Substitutions in a minibinder against DsbA

The target was the disulfide bond formation protein DsbA from Pseudomonadota.

Target sequence: MALGRTDAPVTIIKYASLTCPYCRKFHLETFPQLKREYIDTGKVRFIIREFPIGFQSGAATIALRCAPPEKYFELYAKFLEQQAKWVSQEVRHDPIFRIASQVGMTRAQFDACYQNQGMIEALKQIKDRGRTLGVIGTPNFFINNRLVKSVIGMKEIREMVDPLLTESARSTSAAN

Starting binder sequence: MTPEERRQARRYERLFRTDPAFKQRFDRFARIFALGKGSDAQALLNDVPRALELFFAARGIIAELKREFPPR

Backbone model:
Amino acid sequence: MALGRTDAPVTIIKYASLTCPYCRKFHLETFPQLKREYIDTGKVRFIIREFPIGFQSGAATIALRCAPPEKYFELYAKFLEQQAKWVSQEVRHDPIFRIASQVGMTRAQFDACYQNQGMIEALKQIKDRGRTLGVIGTPNFFINNRLVKSVIGMKEIREMVDPLLTESARSTSAAN
Amino acid sequence: MTPEERRQARRYERLFRTDPAFKQRFDRFARIFALGKGSDAQALLNDVPRALELFFAARGIIAELKREFPPR
């Protein structure tokens, strides 16, 4: 699932687990400024790829992908912001549903998500692809083709992204 | 597994063959397990006794099956 223009010169991919406290830290402390300065200005396309670690993360990820596409990032944010209300070592569907219902998911819709075998297989393929590309934990980031295996802040984002923006502008000008 | 867990696992194996509602629930938990572990859901569905050993070890998965399909 993506934010920003499809033709943005730089792509950032975040591999995320909904139970991960460092995924929450990036969401709360870095993402708002990244969105305002880079995503909303057309400089960066931002992509979430699901990488659930553990059974409760997997159960929440199924609910997240099942939500209407226009609700994806809202529900993603609610899961991260409210981790204390639903994260557990056991699979507990009711706490997950209480978060999902905040974006309008009914109980019947929620229960049906877990019967969607094609969607669940697609989620596994996304996770398997990340492992093949060298993702070892969450959050891991791709900035274009460069894998970054740690939590990053705005300093690291500026240092890695701004040179790529300059190079893209030169390439576009030369092609004209 | 404990002797009680083995008895319950044998009951669940029978339900998997005979109760479509149980089979549907079992499929759901096999897929949650596989997604969380990065393993193969179809392999679990093809070896129900082995899958049940893993579910009883995981505890959090088996708890929902126990609530929905209690022993008689």
């Amino acid at each position: 699932m993506a934010l920003g223009r499809t033709d943005a010169p730089v792509t950032i991919i975040k591999y995320a687990s909904l139970t991960c406290p460092y995924c929450r830290k990036f969401h709360l402390e870095t993402f708002p400024q990244l969105k305002r300065e880079y995503i909303d200005t057309g400089k960066v396309r931002f992509i979430i790829r699901e990488f659930p670690i553990g059974f409760q993360s997997g159960a929440a990820t199924i609910a997240l992908r099942c939500a209407p596409p226009e609700k994806y990032f809202e529900l993603y944010a609610k899961f991260l912001e409210q981790q204390a209300k639903w994260v557990s070592q056991e699979v507990r569907h009711d706490p997950i549903f209480r978060i999902a219902s905040q974006v309008g998911m009914t109980r019947a819709q929620f229960d049906a998500c877990y019967q969607n075998q094609g969607m669940i297989e697609a989620l596994k393929q996304i996770k398997d692809r990340g492992r093949t590309l060298g993702v070892i934990g969450t959050p891991n980031f791709f900035i274009n083709n460069r894998l970054v295996k740690s939590v990053i802040g705005m300093k690291e984002i500026r240092e890695m992204v701004d040179p790529l923006l300059t190079e893209s502008a030169r390439s576009t000008s030369a092609a004209n | 597994m404990t002797p009680e867990e083995r008895r319950q696992a044998r009951r669940y194996e029978r339900l998997f063959r005979t109760d479509p509602a149980f089979k549907q629930r079992f499929d759901r938990f096999a897929r949650i397990f596989a997604l969380g572990k990065g393993s193969d859901a179809q392999a679990l569905l093809n070896d129900v006794p082995r899958a049940l050993e893993l579910f009883f070890a995981a505890r959090g998965i088996i708890a929902e099956l126990k609530r929905e399909f209690p022993p008689r």

Every structure and effect described here was predicted by computation, and none was measured.

Owing to p.Asp27Pro, the modelled complex weakened greatly. Binder Asp27, in helix 2, had only grazed target Gln117, yet with proline there the binder could not be placed reliably. Proline lacks the backbone amide hydrogen that a helix needs, so it may have distorted the helix carrying most of the binding residues. The starting binder remained the parent sequence.

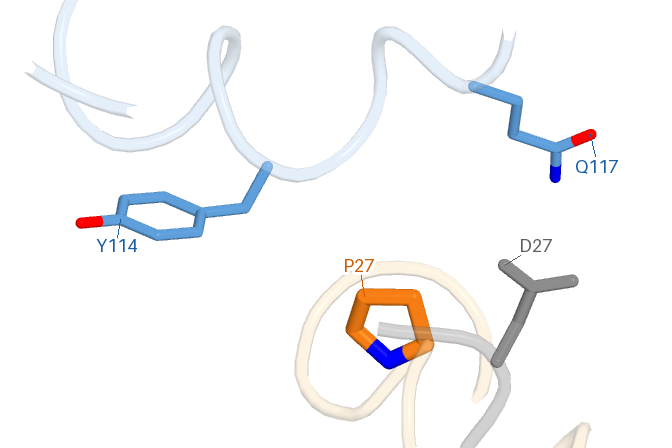
Binder p.Asp27Pro overlaid on the parent pose, with the old side chain in gray, the new one in orange, and target Tyr114 and Gln117 in blue. The close-ups each come from a single predicted structure, whose polar contacts are dashed; the discussion ignores those that don't recur across predictions.

Compared with the parent sequence, p.Ile32Ser produced much looser predicted binding. Binder Ile32, also in helix 2, had nestled against target Phe55, Val91 and Tyr114, whereas the serine design found no convincing binding mode. A small polar side chain probably could not fill this hydrophobic patch, and isoleucine was retained.

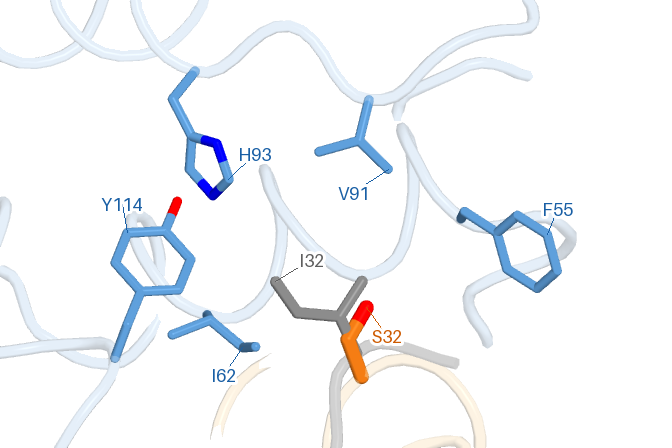
Binder p.Ile32Ser overlaid on the parent pose, with target Phe55, Ile62, Val91, His93 and Tyr114.

When introduced into the binder, p.Ser39Met improved predicted binding to the target. Both the serine and the methionine at this loop position only brushed target Lys124, so the contacts did not explain the gain. Met39 became part of the parent sequence.

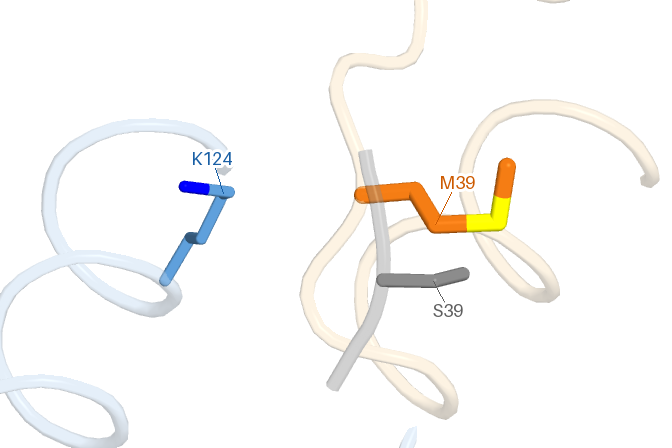
Binder p.Ser39Met beside target Lys124.

In terms of predicted binding, p.Asp27Pro with p.Gly38Asp was a large step backward. Binder Asp27 had lightly touched target Tyr114 and Gln115, and binder Gly38, in a loop, had skimmed target Lys124, Asp128 and Arg131. The new design had no dependable pose and was dropped. Proline alone had already been damaging, so this result said little about Asp38.

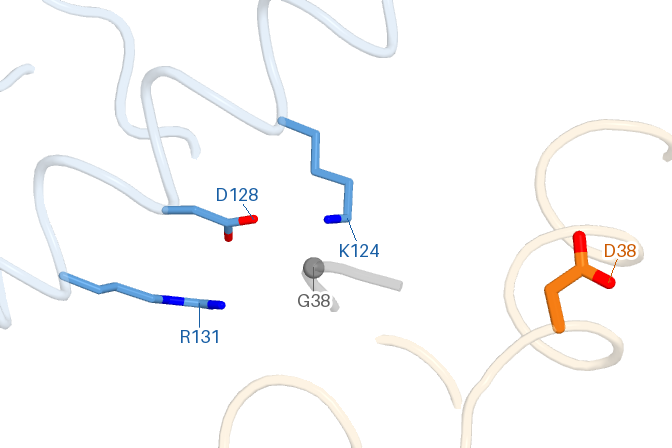
Binder p.Gly38Asp overlaid on the parent pose, with target Lys124, Asp128 and Arg131.

For the binder in complex with DsbA, p.Arg31Thr with p.Asp40Glu was predicted to reduce affinity sharply. Binder Arg31 in helix 2 had rested against target Gln117 and Ile120, while binder Asp40, in a loop, had scarcely reached target Lys124. The new contacts were too uncertain to assign. Threonine is shorter than arginine and less suited to a helix, which might have mattered, but the two substitutions were not separated. Neither was kept.

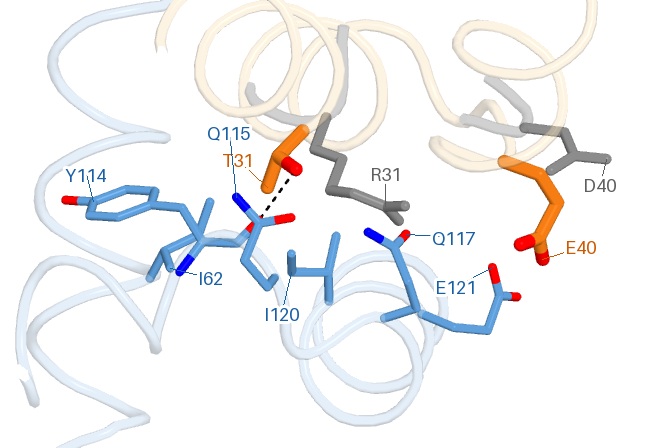
Binder p.Arg31Thr and p.Asp40Glu, with target Tyr114, Gln115, Gln117, Ile120 and Glu121.

With p.Asp27Glu and p.Ala63Ile together, the predicted complex became far weaker. Binder Asp27 had made only glancing contact with target Tyr114 and Gln115, and binder Ala63 in helix 5 had sat against target Glu90. No trustworthy pose emerged afterward. A branched hydrophobic side chain may have fitted poorly beside that acidic target loop residue, although the longer glutamate at binder position 27 could also have been responsible. The parent sequence stayed as it was.

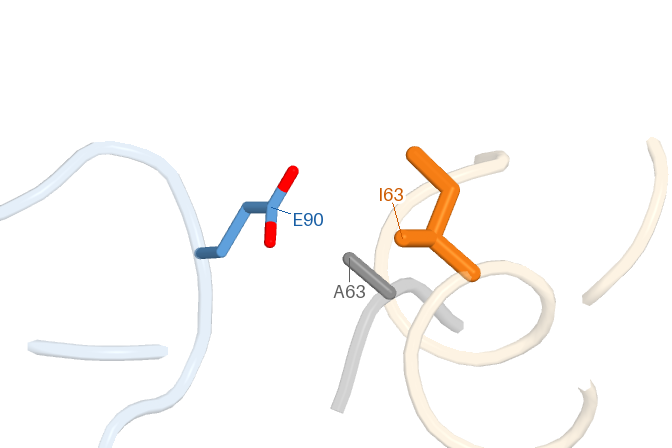
Binder p.Ala63Ile beside target Glu90.

The pair p.Phe29Asp and p.Leu35Lys gave much looser computed binding than the parent sequence. In helix 2, binder Phe29 had leaned on target Val91 and His93, and binder Leu35 had fitted among target Pro52, Gly58, Ile62, Leu123 and Lys124. The design could not be positioned with confidence and was set aside. Both substitutions put a charge where a hydrophobic side chain had packed, and because burying a charge is costly, either could plausibly have caused the loss.

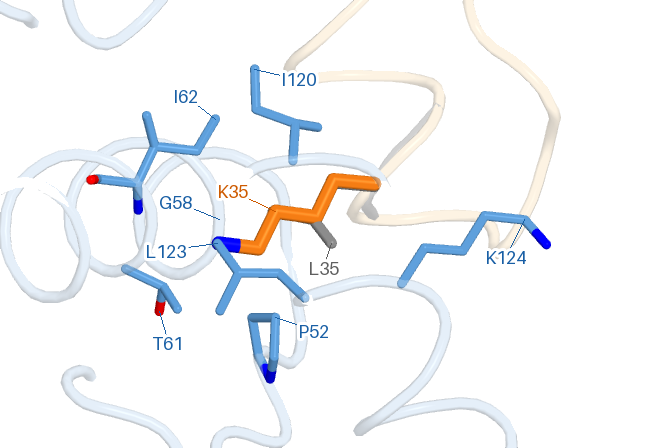
Binder p.Leu35Lys overlaid on the parent pose, with target Pro52, Gly58, Ile62, Leu123 and Lys124.

Introducing p.Phe33Asn severely impaired predicted binding. Like the phenylalanine before it, this helix 2 asparagine contacted target Phe55, but the binder shifted on the target. Binder Arg28 lost its packing against target His93 and Tyr114 and its salt bridge to target Asp111, and met target Gln115 instead. Binder Gly36 gained a hydrogen bond to target Gly54, backbone to backbone. A broad aromatic surface at position 33 may have helped seat the helix in a way that a small amide could not. Asparagine was not carried forward.

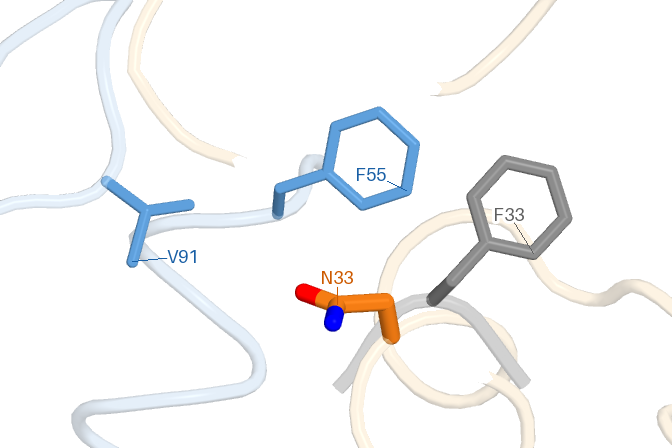
Binder p.Phe33Asn with target Phe55 and Val91.

As far as modelled binding went, p.Arg28Lys was a major step back from the parent sequence. Binder Arg28 in helix 2 had lain against target His93 and Tyr114 and formed a salt bridge with target Asp111. Lysine preserved the packing and added a hydrogen bond to His93, but lacked the salt bridge. That exchange alone did not establish why the drop was so large. Conserving the charge was evidently insufficient, and lysine was not adopted.

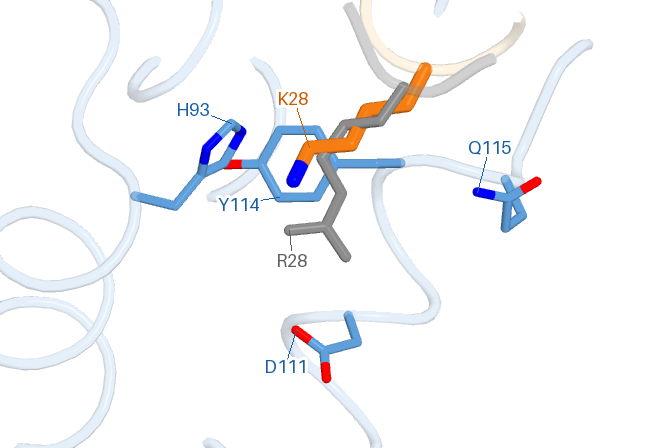
Binder p.Arg28Lys with target His93, Asp111, Tyr114 and Gln115.

In the complex, p.Arg31Glu was computed to be a strongly affinity-reducing change. Binder Arg31 had stretched across target Gln117 and Ile120, while the glutamate design gave no reliable arrangement of the two proteins. Glutamate shortened the side chain and reversed its charge. Taken with the earlier design containing threonine, this suggested that the reach or positive charge of arginine suited the site, and Arg31 stayed.

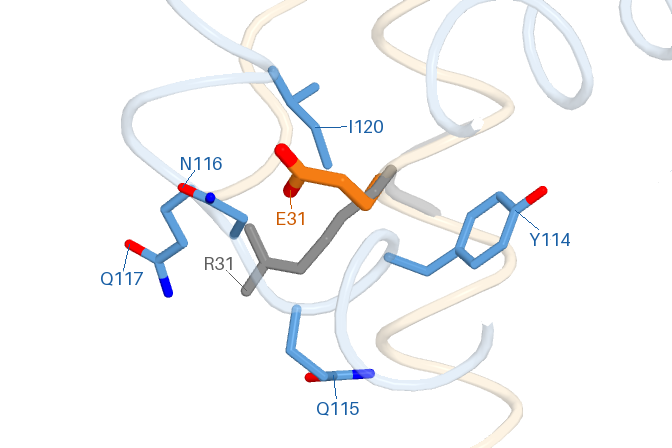
Binder p.Arg31Glu overlaid on the parent pose, with target Tyr114, Gln115, Gln117 and Ile120.

As a result of p.Arg25Asp, the modelled complex weakened markedly. Binder Arg25 in helix 2 had only just reached target His93, and aspartate made no consistent contact with the target. The effects spread along the helix: binder Arg28 lost its salt bridge to target Asp111, and binder Phe29 came away from target Val91. A negative charge may have been unfavorable on a part of the binder that approached the acidic Asp111. The substitution was discarded.

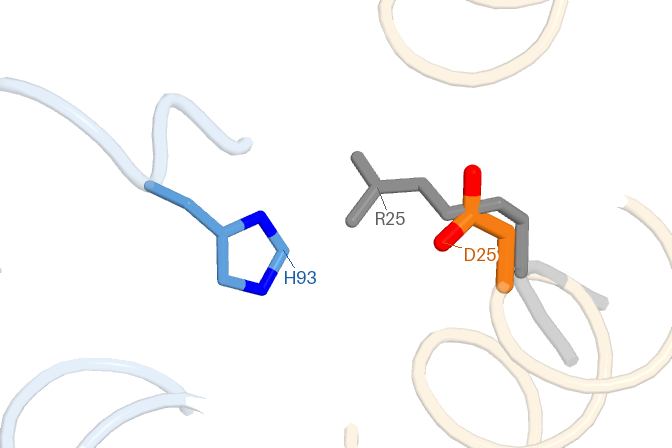
Binder p.Arg25Asp with target His93.

Relative to the parent sequence, p.Gly60Tyr produced looser predicted binding. The backbone of binder Gly60, in helix 5, had formed a hydrogen bond with the backbone of target Val91. Tyrosine replaced this with a hydrogen bond to target Gln89 and packing against target Gln89 and Glu90. The added contacts did not compensate, perhaps because the absence of a side chain had let the binder sit comfortably close to this target loop. Glycine was retained.

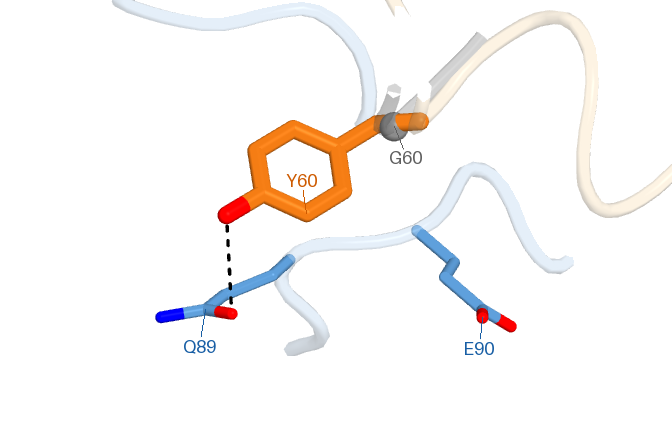
Binder p.Gly60Tyr with target Gln89 and Glu90.

When placed at the same position, p.Gly60Asn greatly impaired computed binding. Asparagine preserved the backbone hydrogen bond with target Val91, and it also lay against target Gln89 and hydrogen bonded to that residue's backbone. Loss of the Val91 bond therefore could not account for both results at position 60. The small size or backbone freedom of glycine was a likelier common factor, although the contacts did not show why asparagine fared worse than tyrosine. Gly60 again stayed.

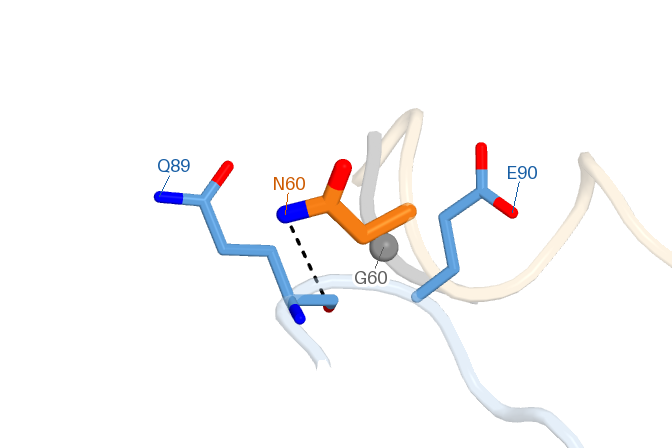
Binder p.Gly60Asn with target Gln89 and Glu90.

In terms of expected binding, p.Ile32Arg with p.Phe33Trp fell far behind the parent sequence. Binder Ile32 had been surrounded by target Phe55, Ala59, Val91 and Tyr114, and binder Phe33 had also met Phe55. The design lacked a credible pose and was not kept. Arginine in this hydrophobic patch was a reasonable suspect, in keeping with the serine result, but the effect of the bulkier tryptophan could not be judged separately.

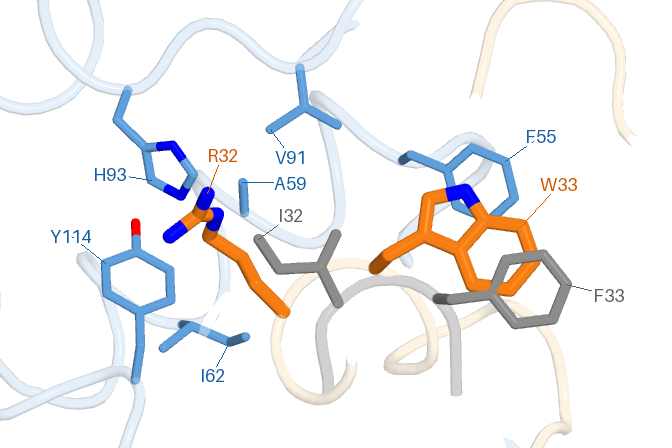
Binder p.Ile32Arg and p.Phe33Trp overlaid on the parent pose, with target Phe55, Ala59, Val91 and Tyr114.

For the bound minibinder, p.Lys37Gln was predicted to lower affinity substantially. Binder Lys37 in helix 2 had rested on target Phe55. Glutamine did the same, and its backbone gained a hydrogen bond to target Arg131. These contacts offered no explanation for the loss, and lysine remained in the parent sequence.

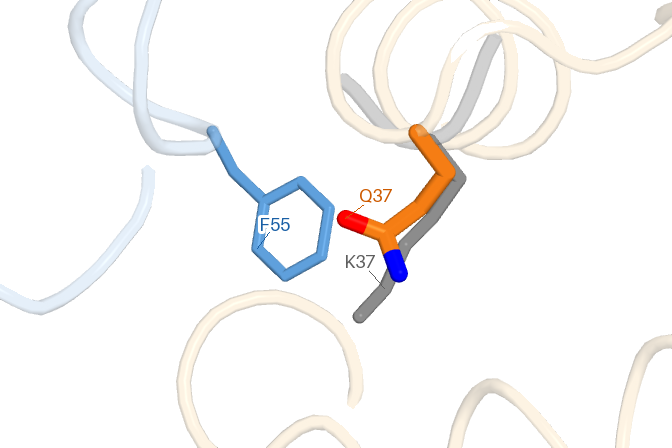
Binder p.Lys37Gln beside target Phe55.

Owing to p.Phe33Tyr and p.Gly36Glu, both in helix 2, the modelled complex strengthened. Binder Tyr33 maintained the aromatic contact with target Phe55. Binder Gly36 had offered only a backbone hydrogen bond to target Lys127, whereas Glu36 formed a salt bridge with that lysine, hydrogen bonded to the backbone of target Gly54, and lay against Gly54 and Phe55. Elsewhere, binder Arg31 gained a hydrogen bond to the backbone of target Tyr114, and binder Lys37 lost contact with Phe55. Pairing a carboxylate with a nearby positive charge was a plausible source of the gain, but neither substitution was tested alone. Both entered the parent sequence.

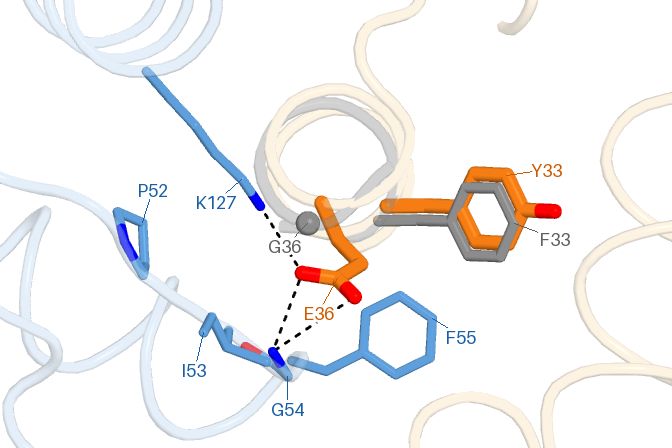
Binder p.Phe33Tyr and p.Gly36Glu, with target Pro52, Ile53, Gly54, Phe55 and Lys127.

Compared with this updated parent sequence, p.Arg28Gly produced tighter predicted binding. Binder Arg28 had packed against target His93 and Tyr114 and paired with target Asp111, while glycine merely skirted target Tyr114 and Gln115. However, the backbone of binder Gln24 gained a hydrogen bond to target Gln115, and binder Glu64 gained one to the backbone of target His93. Removing the long side chain may have let neighboring residues settle against the target, an option that lysine would not have offered. The salt bridge from position 28 was dispensable in this background, and Gly28 was kept.

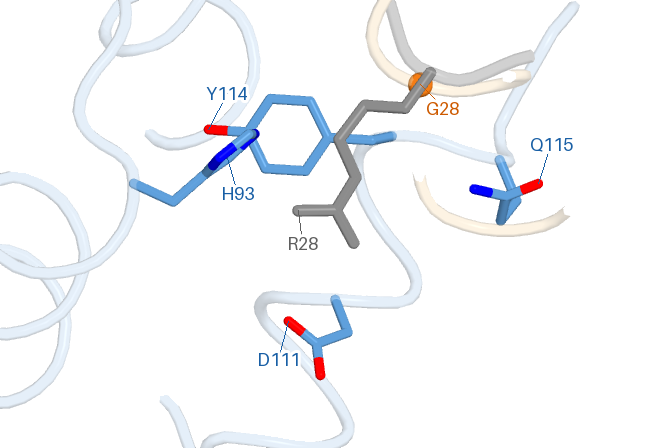
Binder p.Arg28Gly with target His93, Asp111, Tyr114 and Gln115.

The best design overall combined p.Arg28Gly, p.Phe33Tyr, p.Gly36Glu and p.Ser39Met, and its predicted binding was far better than that of the starting binder.

Final binder sequence: MTPEERRQARRYERLFRTDPAFKQRFDGFARIYALEKGMDAQALLNDVPRALELFFAARGIIAELKREFPPR

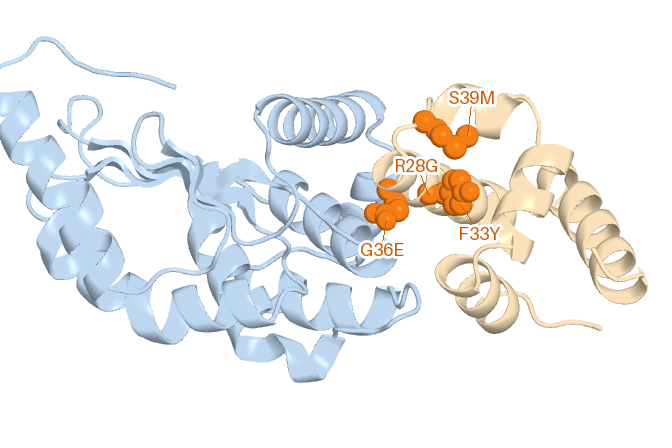
The whole final complex, with the target in pale blue, the binder in pale orange, and side chains that differ from the start as orange spheres.

Against DsbA, the predictions favored a hydrophobic face on binder helix 2. In the final model, binder Phe29 met target Val91 and His93, binder Ile32 sat among target Phe55, Ala59, Val91 and Tyr114, and binder Leu35 occupied the patch around target Ile62 and Leu123. Phenylalanine or tyrosine at binder position 33 suited target Phe55, which binder Ala58 and Ile61 also contacted. Single substitutions supported the roles of positions 32 and 33, whereas positions 29 and 35 were only changed together.

Around that face, the favored design used long charged side chains. Binder Arg31 hydrogen bonded to target Tyr114, Gln115 and Gln117, while binder Arg25, Glu36, Glu64 and Arg67 formed salt bridges with target Asp111, Lys127, Arg92 and Glu90, respectively. The predictions also preferred glycine at binder positions 28 and 60, along with Lys37 and Met39 for reasons the contacts left unclear.

The changes to avoid, according to these predictions, were proline within helix 2, small polar or charged residues in place of its hydrophobic core contacts, acidic residues at binder positions 25 and 31, lysine at position 28, and added bulk at position 60, even when it brought new contacts with the target.